# Swapping side chains on a nanobody against a Cohnella WYL protein

The target is a WYL domain-containing protein from Cohnella, possibly a single domain of it.

Target sequence: MSIDKYIGRTVVIVYEDRKGQLTQRTILIRQVAAGTILAYDIARQQPRRFRTERVLAFQPVAGHAS

Starting nanobody (VHH) sequence: QVQLVESGGALVQPGGSLRLSCAASGFTSSIYSWRWYRQAPGKEREWVAGIFEFFPGPKYEDSVKGRFTISRDDARNTVYLQMNSLKPEDTAVYYCAKVDIFPSLEFHRYWGQGTQVTVSS

The target's site centers on strand residues, including Val14, Glu16, Leu22 to Gln24 and Leu56 to Gln59. Helices contribute Ile3, Tyr6, Thr52 and Glu53, and loops add Met1, Ser2 and Val55. Numbering is sequential along each chain and follows no antibody scheme.

All structures and outcomes here come from computational predictions of the interface, not from measurement. Each variant is made from the incumbent, the best design so far, and compared with it.

## 1. I31E+R35T

Could I31E+R35T give the binder a tighter hold on the target?

Result: No, the predicted hold is looser. In CDR1, Ile31 rests against target Met1 and Phe58, while Arg35 forms a salt bridge with target Glu16. Glu31 finds no stable partner, and the short, neutral Thr35 only grazes target Leu56. Binder Phe52 also leaves target Val55 and Ala57. Either swap could be responsible.

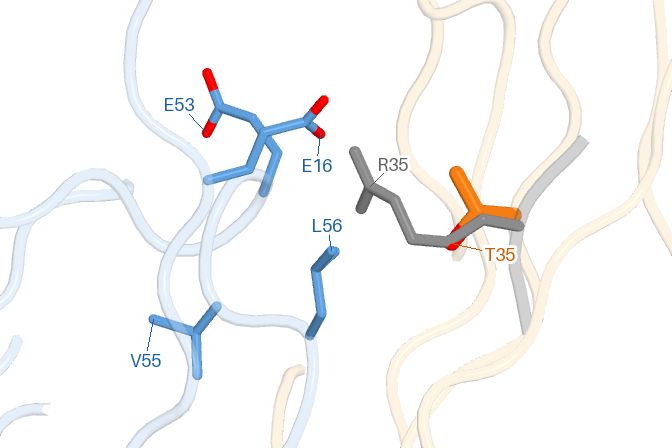
R35T near target Glu16, Glu53, Val55 and Leu56, with the old side chain gray, the new one orange and the target's residues blue. The close-ups each come from a single predicted structure, whose polar contacts are dashed; a bond that most other predictions lack is treated as absent in the text.

## 2. F52L+F54S

Should we expect F52L+F54S to boost binding?

Result: No, expect a decline. In CDR2, Phe52 lies against target Val55 and Ala57, and Phe54 sits among target Met1, Ser2, Ile3, Tyr6 and Phe58. The variant cannot be placed reliably on the target. Losing both rings probably leaves this largely hydrophobic surface poorly covered.

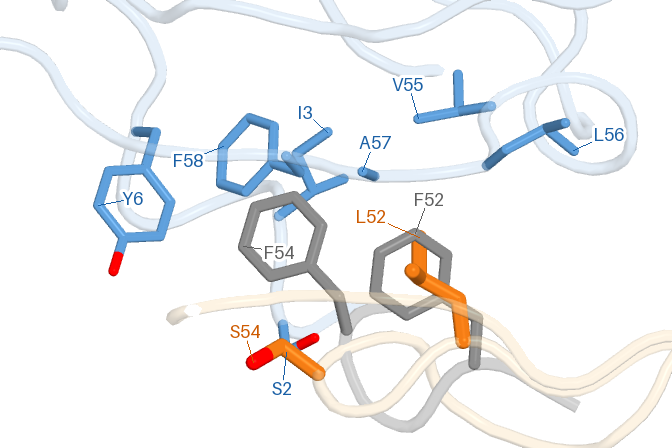
F52L+F54S near target Ile3, Tyr6, Val55, Ala57 and Phe58.

## 3. F54G

Does F54G make a better or a worse binder?

Result: A worse one, by prediction. Besides burying its ring, binder Phe54 makes a backbone hydrogen bond with target Ile3. Glycine could in principle keep that bond, yet it holds no lasting contact, which suggests that the ring helps keep the backbone in place.

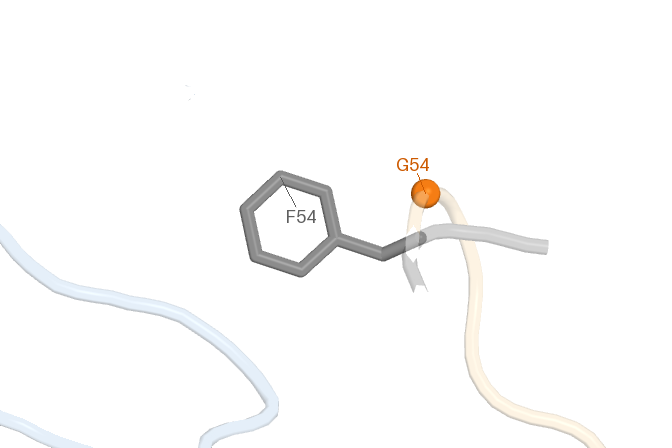
F54G with the old binder laid onto the new pose, where no target residue is close enough to draw.

## 4. F107N

Should F107N be avoided?

Result: Yes, predicted binding drops sharply. Phe107 in CDR3 lies across the target's strands at Val14, Leu22, Thr23 and Gln24. With asparagine, no dependable binding arrangement emerges. A small polar amide is probably a poor substitute for a broad nonpolar face here.

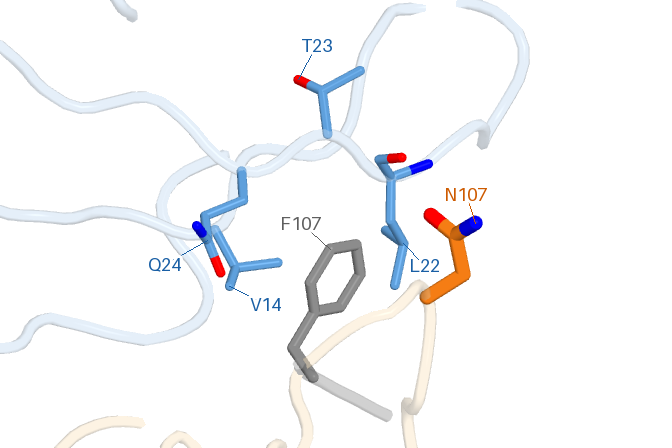
F107N laid onto the earlier design's pose, beside target Val14, Leu22, Thr23 and Gln24.

## 5. F55Q

What is the expected affinity change for F55Q?

Result: A decrease. Phe55 in CDR2 nestles among target Ile3, Ile37, Thr52 and Val55, and the variant's placement is uncertain. These mostly nonpolar neighbors likely offer glutamine little in return for the water it must shed.

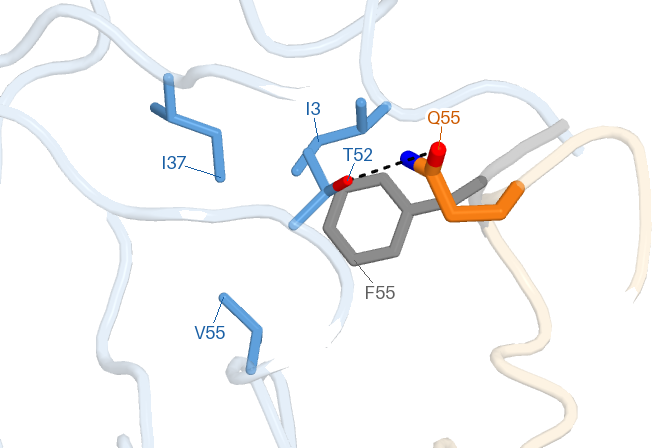
F55Q among target Ile3, Ile37, Thr52 and Val55.

## 6. R35L

Claim: the R35L variant binds better than the incumbent. Agree or disagree?

Result: Disagree; it is predicted to bind far worse. Binder Arg35 pairs with target Glu16, hydrogen-bonds to the backbone of target Glu53 and leans on target Leu56. Leucine can offer only nonpolar contact, and the variant has no convincing pose. Threonine in variant 1 also lacks arginine's charge and reach, so those properties probably matter.

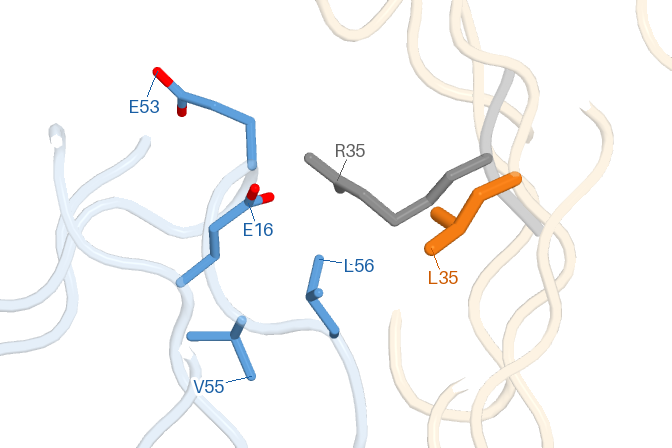
R35L near target Glu16, Glu53, Val55 and Leu56.

## 7. I31T+F55I

Could I31T+F55I tighten the binder's hold?

Result: Yes, the modelled hold is tighter. In CDR1, Thr31 trades Ile31's packing for a backbone-to-backbone hydrogen bond with target Phe58, and binder Ser33 gains a bond to the backbone of target Leu56. In CDR2, Ile55 keeps target Ile3 and Thr52 but gives up Ile37 and Val55. Binder Phe52 gains target Leu56, while binder Phe54 and Ile101 lose target Met1 and Val14, respectively.

Closer pairing of CDR1 with the target strand may outweigh the lost packing, and isoleucine, unlike glutamine, keeps binder position 55 nonpolar. Neither swap can be credited alone, and both carry forward in the new incumbent.

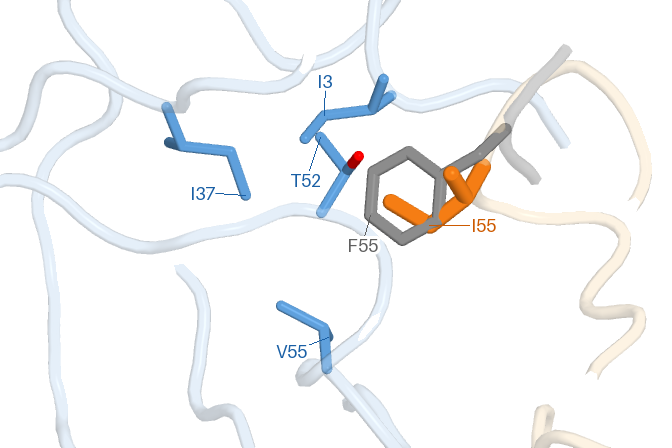
F55I among target Ile3, Ile37, Thr52 and Val55.

## 8. F54S+R109E

Is F54S+R109E likely to boost binding?

Result: No, expect a steep decline. Serine removes the binder's ring beside target Ile3, Tyr6 and Phe58. In CDR3, glutamate replaces Arg109, a salt-bridge partner of target Glu16. No trustworthy pose remains, and lost packing and charge repulsion may both contribute.

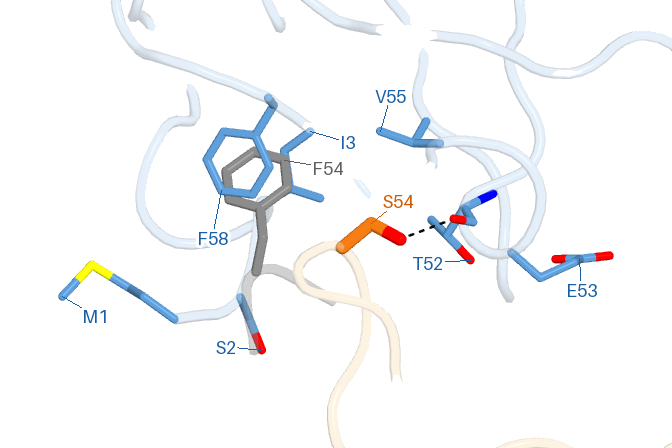
F54S near target Met1, Ser2, Ile3, Val55 and Phe58.

## 9. R109Y

Does R109Y turn the incumbent into a better or a worse binder?

Result: A far worse binder is predicted. Binder Arg109 pairs with target Glu16, hydrogen-bonds to the backbone of target Gly20 and lies along target Leu22. Tyrosine leaves the pose unresolved. Bulk and a hydroxyl apparently cannot replace arginine's charged, hydrogen-donating tip.

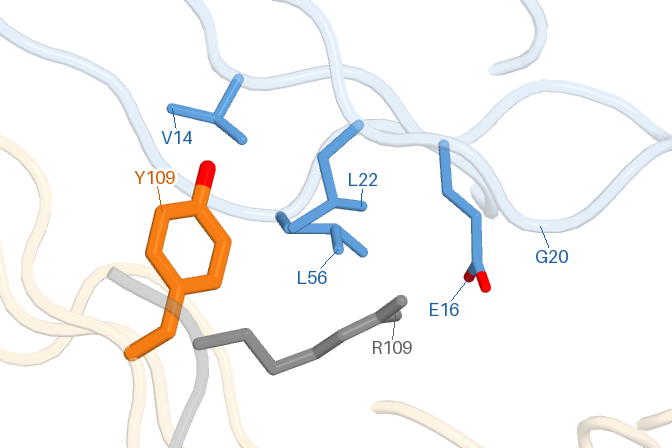
R109Y laid onto the earlier design's pose, near target Glu16, Gly20 and Leu22.

## 10. Y32S

Should Y32S be avoided?

Result: No, it boosts predicted binding. Tyr32 in CDR1 only brushes target Leu56, whereas Ser32 settles against target Ala57. Removing a bulky, little-used ring may let the loop fit the strand better, although binder Ser33 loses its hydrogen bond to target Leu56 in this comparison. Ser32 joins Thr31 and Ile55 in the new incumbent.

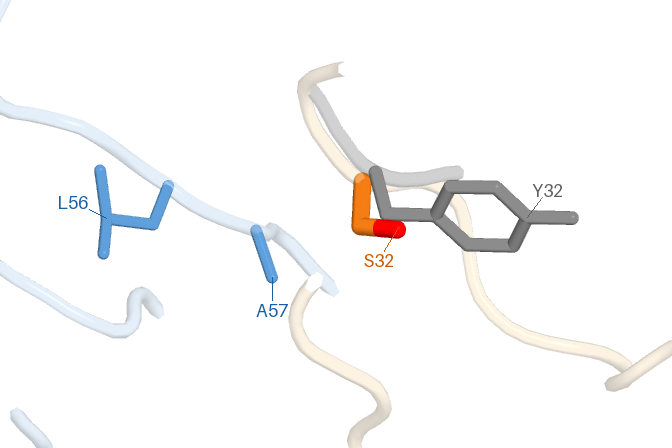
Y32S beside target Leu56 and Ala57.

## 11. T31I+S32Y

What affinity change is expected for T31I+S32Y?

Result: A large predicted decrease. Restoring the original CDR1 removes Thr31's backbone bond with target Phe58. Ile31 has no steady partner, and Tyr32 merely skims target Leu56 and Ala57. Binder Ser33 regains its bond, but that does not compensate. The loss is larger than the gain from Y32S alone, suggesting that Thr31 also helps.

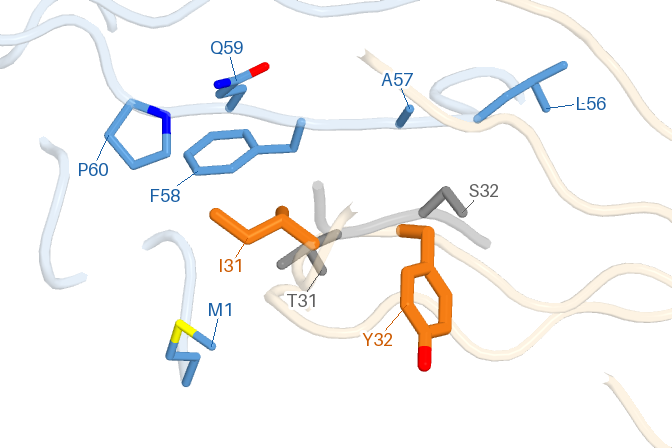
T31I+S32Y beside target Met1 and Leu56 through Pro60.

## 12. I101P+L105N

Claim: I101P+L105N improves on the incumbent. Agree or disagree?

Result: Disagree; computed binding is worse. In CDR3, Ile101 touches target Gln59, while Leu105 meets target Val12 and bonds through its backbone to target Gln24. Pro101 keeps no stable contact, and Asn105 only grazes target Gln24 and Gln59. Proline's rigidity, asparagine's polarity or both may unseat the loop.

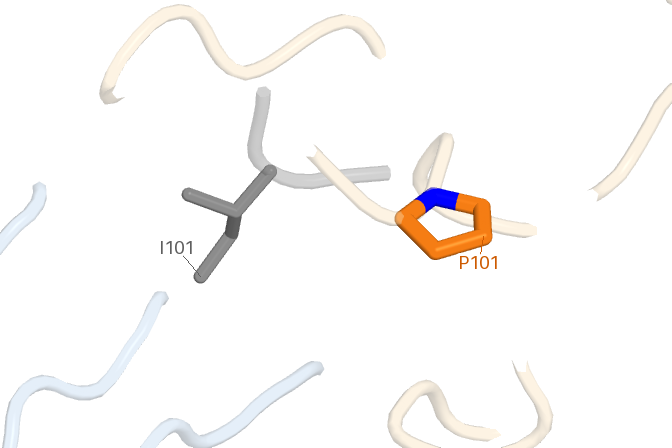
I101P with the old binder laid onto the new pose and no target residue near enough to show.

## 13. I55Y+R109K

Could I55Y+R109K give a tighter hold?

Result: No, the predicted hold is far looser. Binder Ile55 touches target Thr52, and binder Arg109 engages target Glu16 and Gly20. The variant cannot be positioned with confidence. Lysine keeps the charge but lacks arginine's spread of hydrogen-bond donors, while tyrosine may fit poorly at position 55. The two effects cannot be separated.

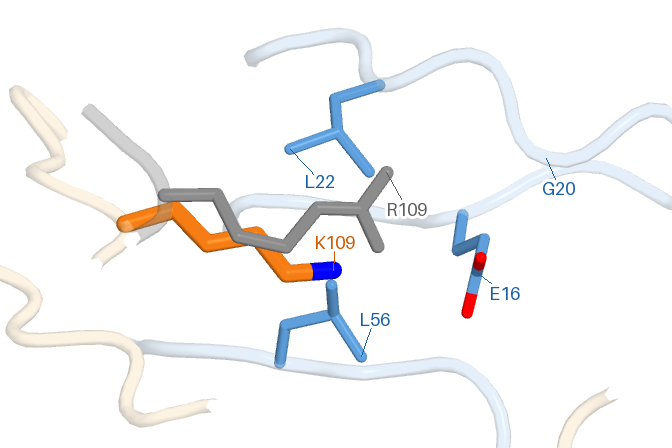
R109K laid onto the earlier design's pose, near target Glu16, Gly20, Leu22 and Leu56.

## 14. F102L+E106D

Should we expect F102L+E106D to boost binding?

Result: No, expect essentially no change. In CDR3, phenylalanine and leucine at 102 both just brush target Gln59, and neither acid at 106 holds a contact. There seems to be little to gain or lose, and the incumbent stays.

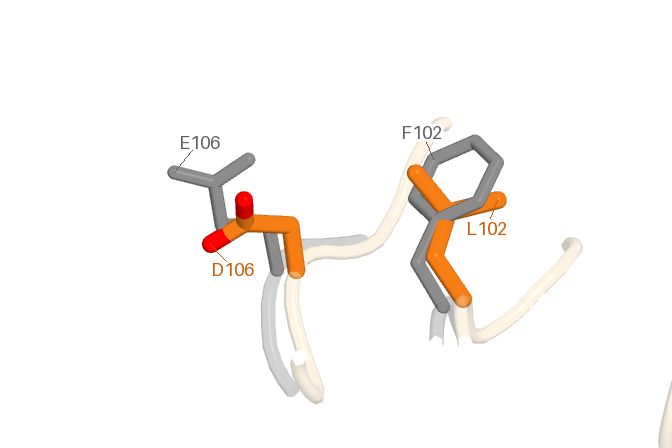
F102L+E106D, with no target residue close enough to draw.

## 15. E53S

Is the binder better or worse with E53S?

Result: Far worse, by prediction. The binder's own Glu53, in CDR2, rests on target Met1 and hydrogen-bonds to its backbone. The shorter serine hardly reaches it. Binder Phe52 loses target Val55 and Leu56, binder Ser32 loses target Ala57, and binder Phe54 picks up target Leu56 and Ala57. The glutamate may therefore be a tether that keeps its neighbors aligned.

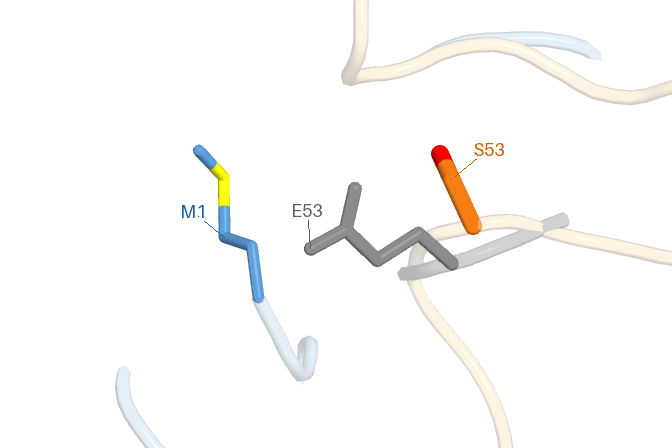
E53S beside target Met1.

## 16. F52Y

Is F52Y a swap to avoid?

Result: Yes, modelled binding drops. Binder Phe52 lies along target Val55 through Phe58, but Tyr52 instead meets target Glu53 and hydrogen-bonds to its backbone. Binder Phe54 shifts from target Ile3 and Tyr6 to Leu56 and Ala57, and binder Ser32 loses target Ala57. Accommodating the hydroxyl apparently costs more in packing than the new bond returns.

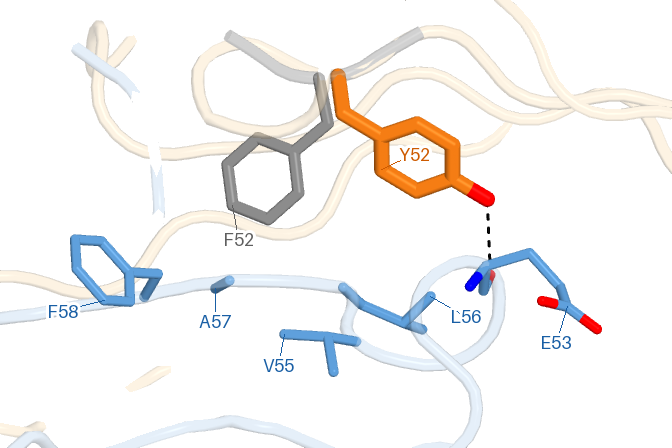
F52Y near target Glu53 and Val55 through Phe58.

## 17. S32V+R109F

How is affinity expected to change with S32V+R109F?

Result: A large decrease is predicted. Binder Ser32 sits against target Ala57, where branched valine may be cramped, and Phe109 cannot reproduce arginine's polar bonds to target Glu16 and Gly20. No reliable pose emerges. Variant 9 suggests that losing arginine could suffice, so valine's effect remains unknown.

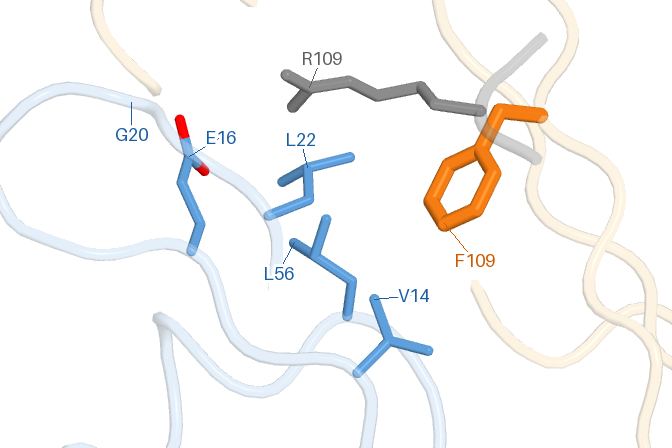
R109F near target Val14, Glu16, Gly20, Leu22 and Leu56.

## 18. E106H

Claim: the E106H variant is a better binder than the incumbent. Agree or disagree?

Result: Disagree; predicted binding is about equal. Glu106 in CDR3 has no consistent partner, and histidine only skims target Gln24. As with aspartate in variant 14, the side chain seems too peripheral to matter, and the swap is not kept.

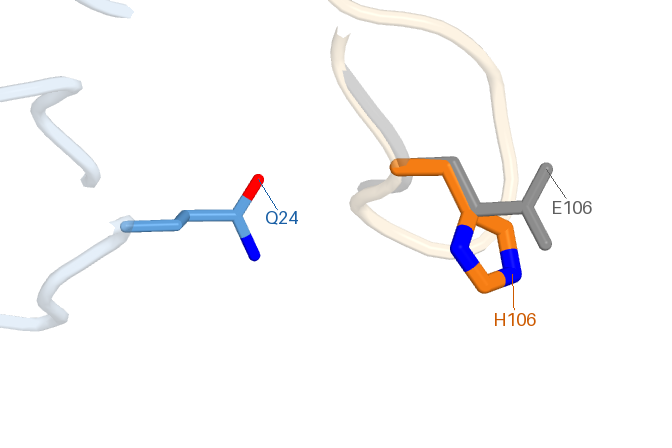
E106H beside target Gln24.

## 19. E53S+F54R

Could E53S+F54R strengthen the binder's hold?

Result: No, the computed hold is far looser. The swaps remove both the CDR2 glutamate that bonds to target Met1 and the ring beside target Ile3, Tyr6 and Phe58, leaving the pose uncertain. Arginine probably suits that nonpolar patch poorly, but E53S alone already brings a large predicted loss.

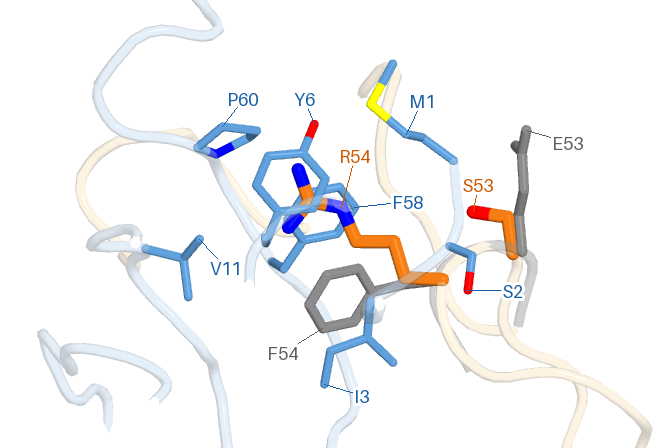
E53S+F54R laid onto the earlier design's pose, near target Met1, Ser2, Ile3, Tyr6 and Phe58.

## What the target wants from a binder

The best design overall is variant 10, carrying I31T+Y32S+F55I. It is predicted to bind far better than the start, and its interface is modelled with confidence.

Final sequence: QVQLVESGGALVQPGGSLRLSCAASGFTSSTSSWRWYRQAPGKEREWVAGIFEFIPGPKYEDSVKGRFTISRDDARNTVYLQMNSLKPEDTAVYYCAKVDIFPSLEFHRYWGQGTQVTVSS

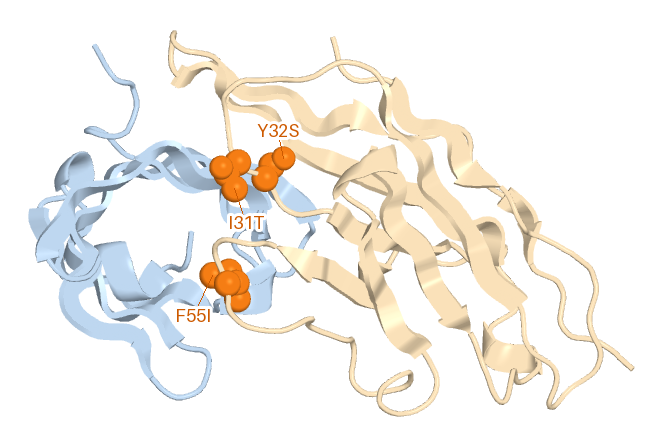
The whole final complex, with the target pale blue, the binder pale orange and the side chains that differ from the start as orange spheres.

In CDR1, the predictions favor the small polar Thr31 and Ser32 against the target strand from Leu56 to Phe58. In the final model, binder Thr31 and Ser33 both pair with that strand's backbone, though the Ser33 bond comes and goes between predictions. They also favor arginines at binder positions 35 and 109, both bridging to target Glu16, and glutamate at binder position 53, reaching the backbone of target Met1.

For packing, they favor phenylalanine at binder positions 52, 54 and 107 and a nonpolar residue such as isoleucine at 55. Binder Ile101 and Leu105 look worth keeping, though they are changed only together. Binder positions 102 and 106 tolerate the swaps tried.

The predictions argue against replacing either arginine, shortening binder Glu53 to serine, restoring the bulkier CDR1 pair, or putting small or polar side chains in place of the contacting rings. At binder position 52, even an added hydroxyl is predicted to weaken binding.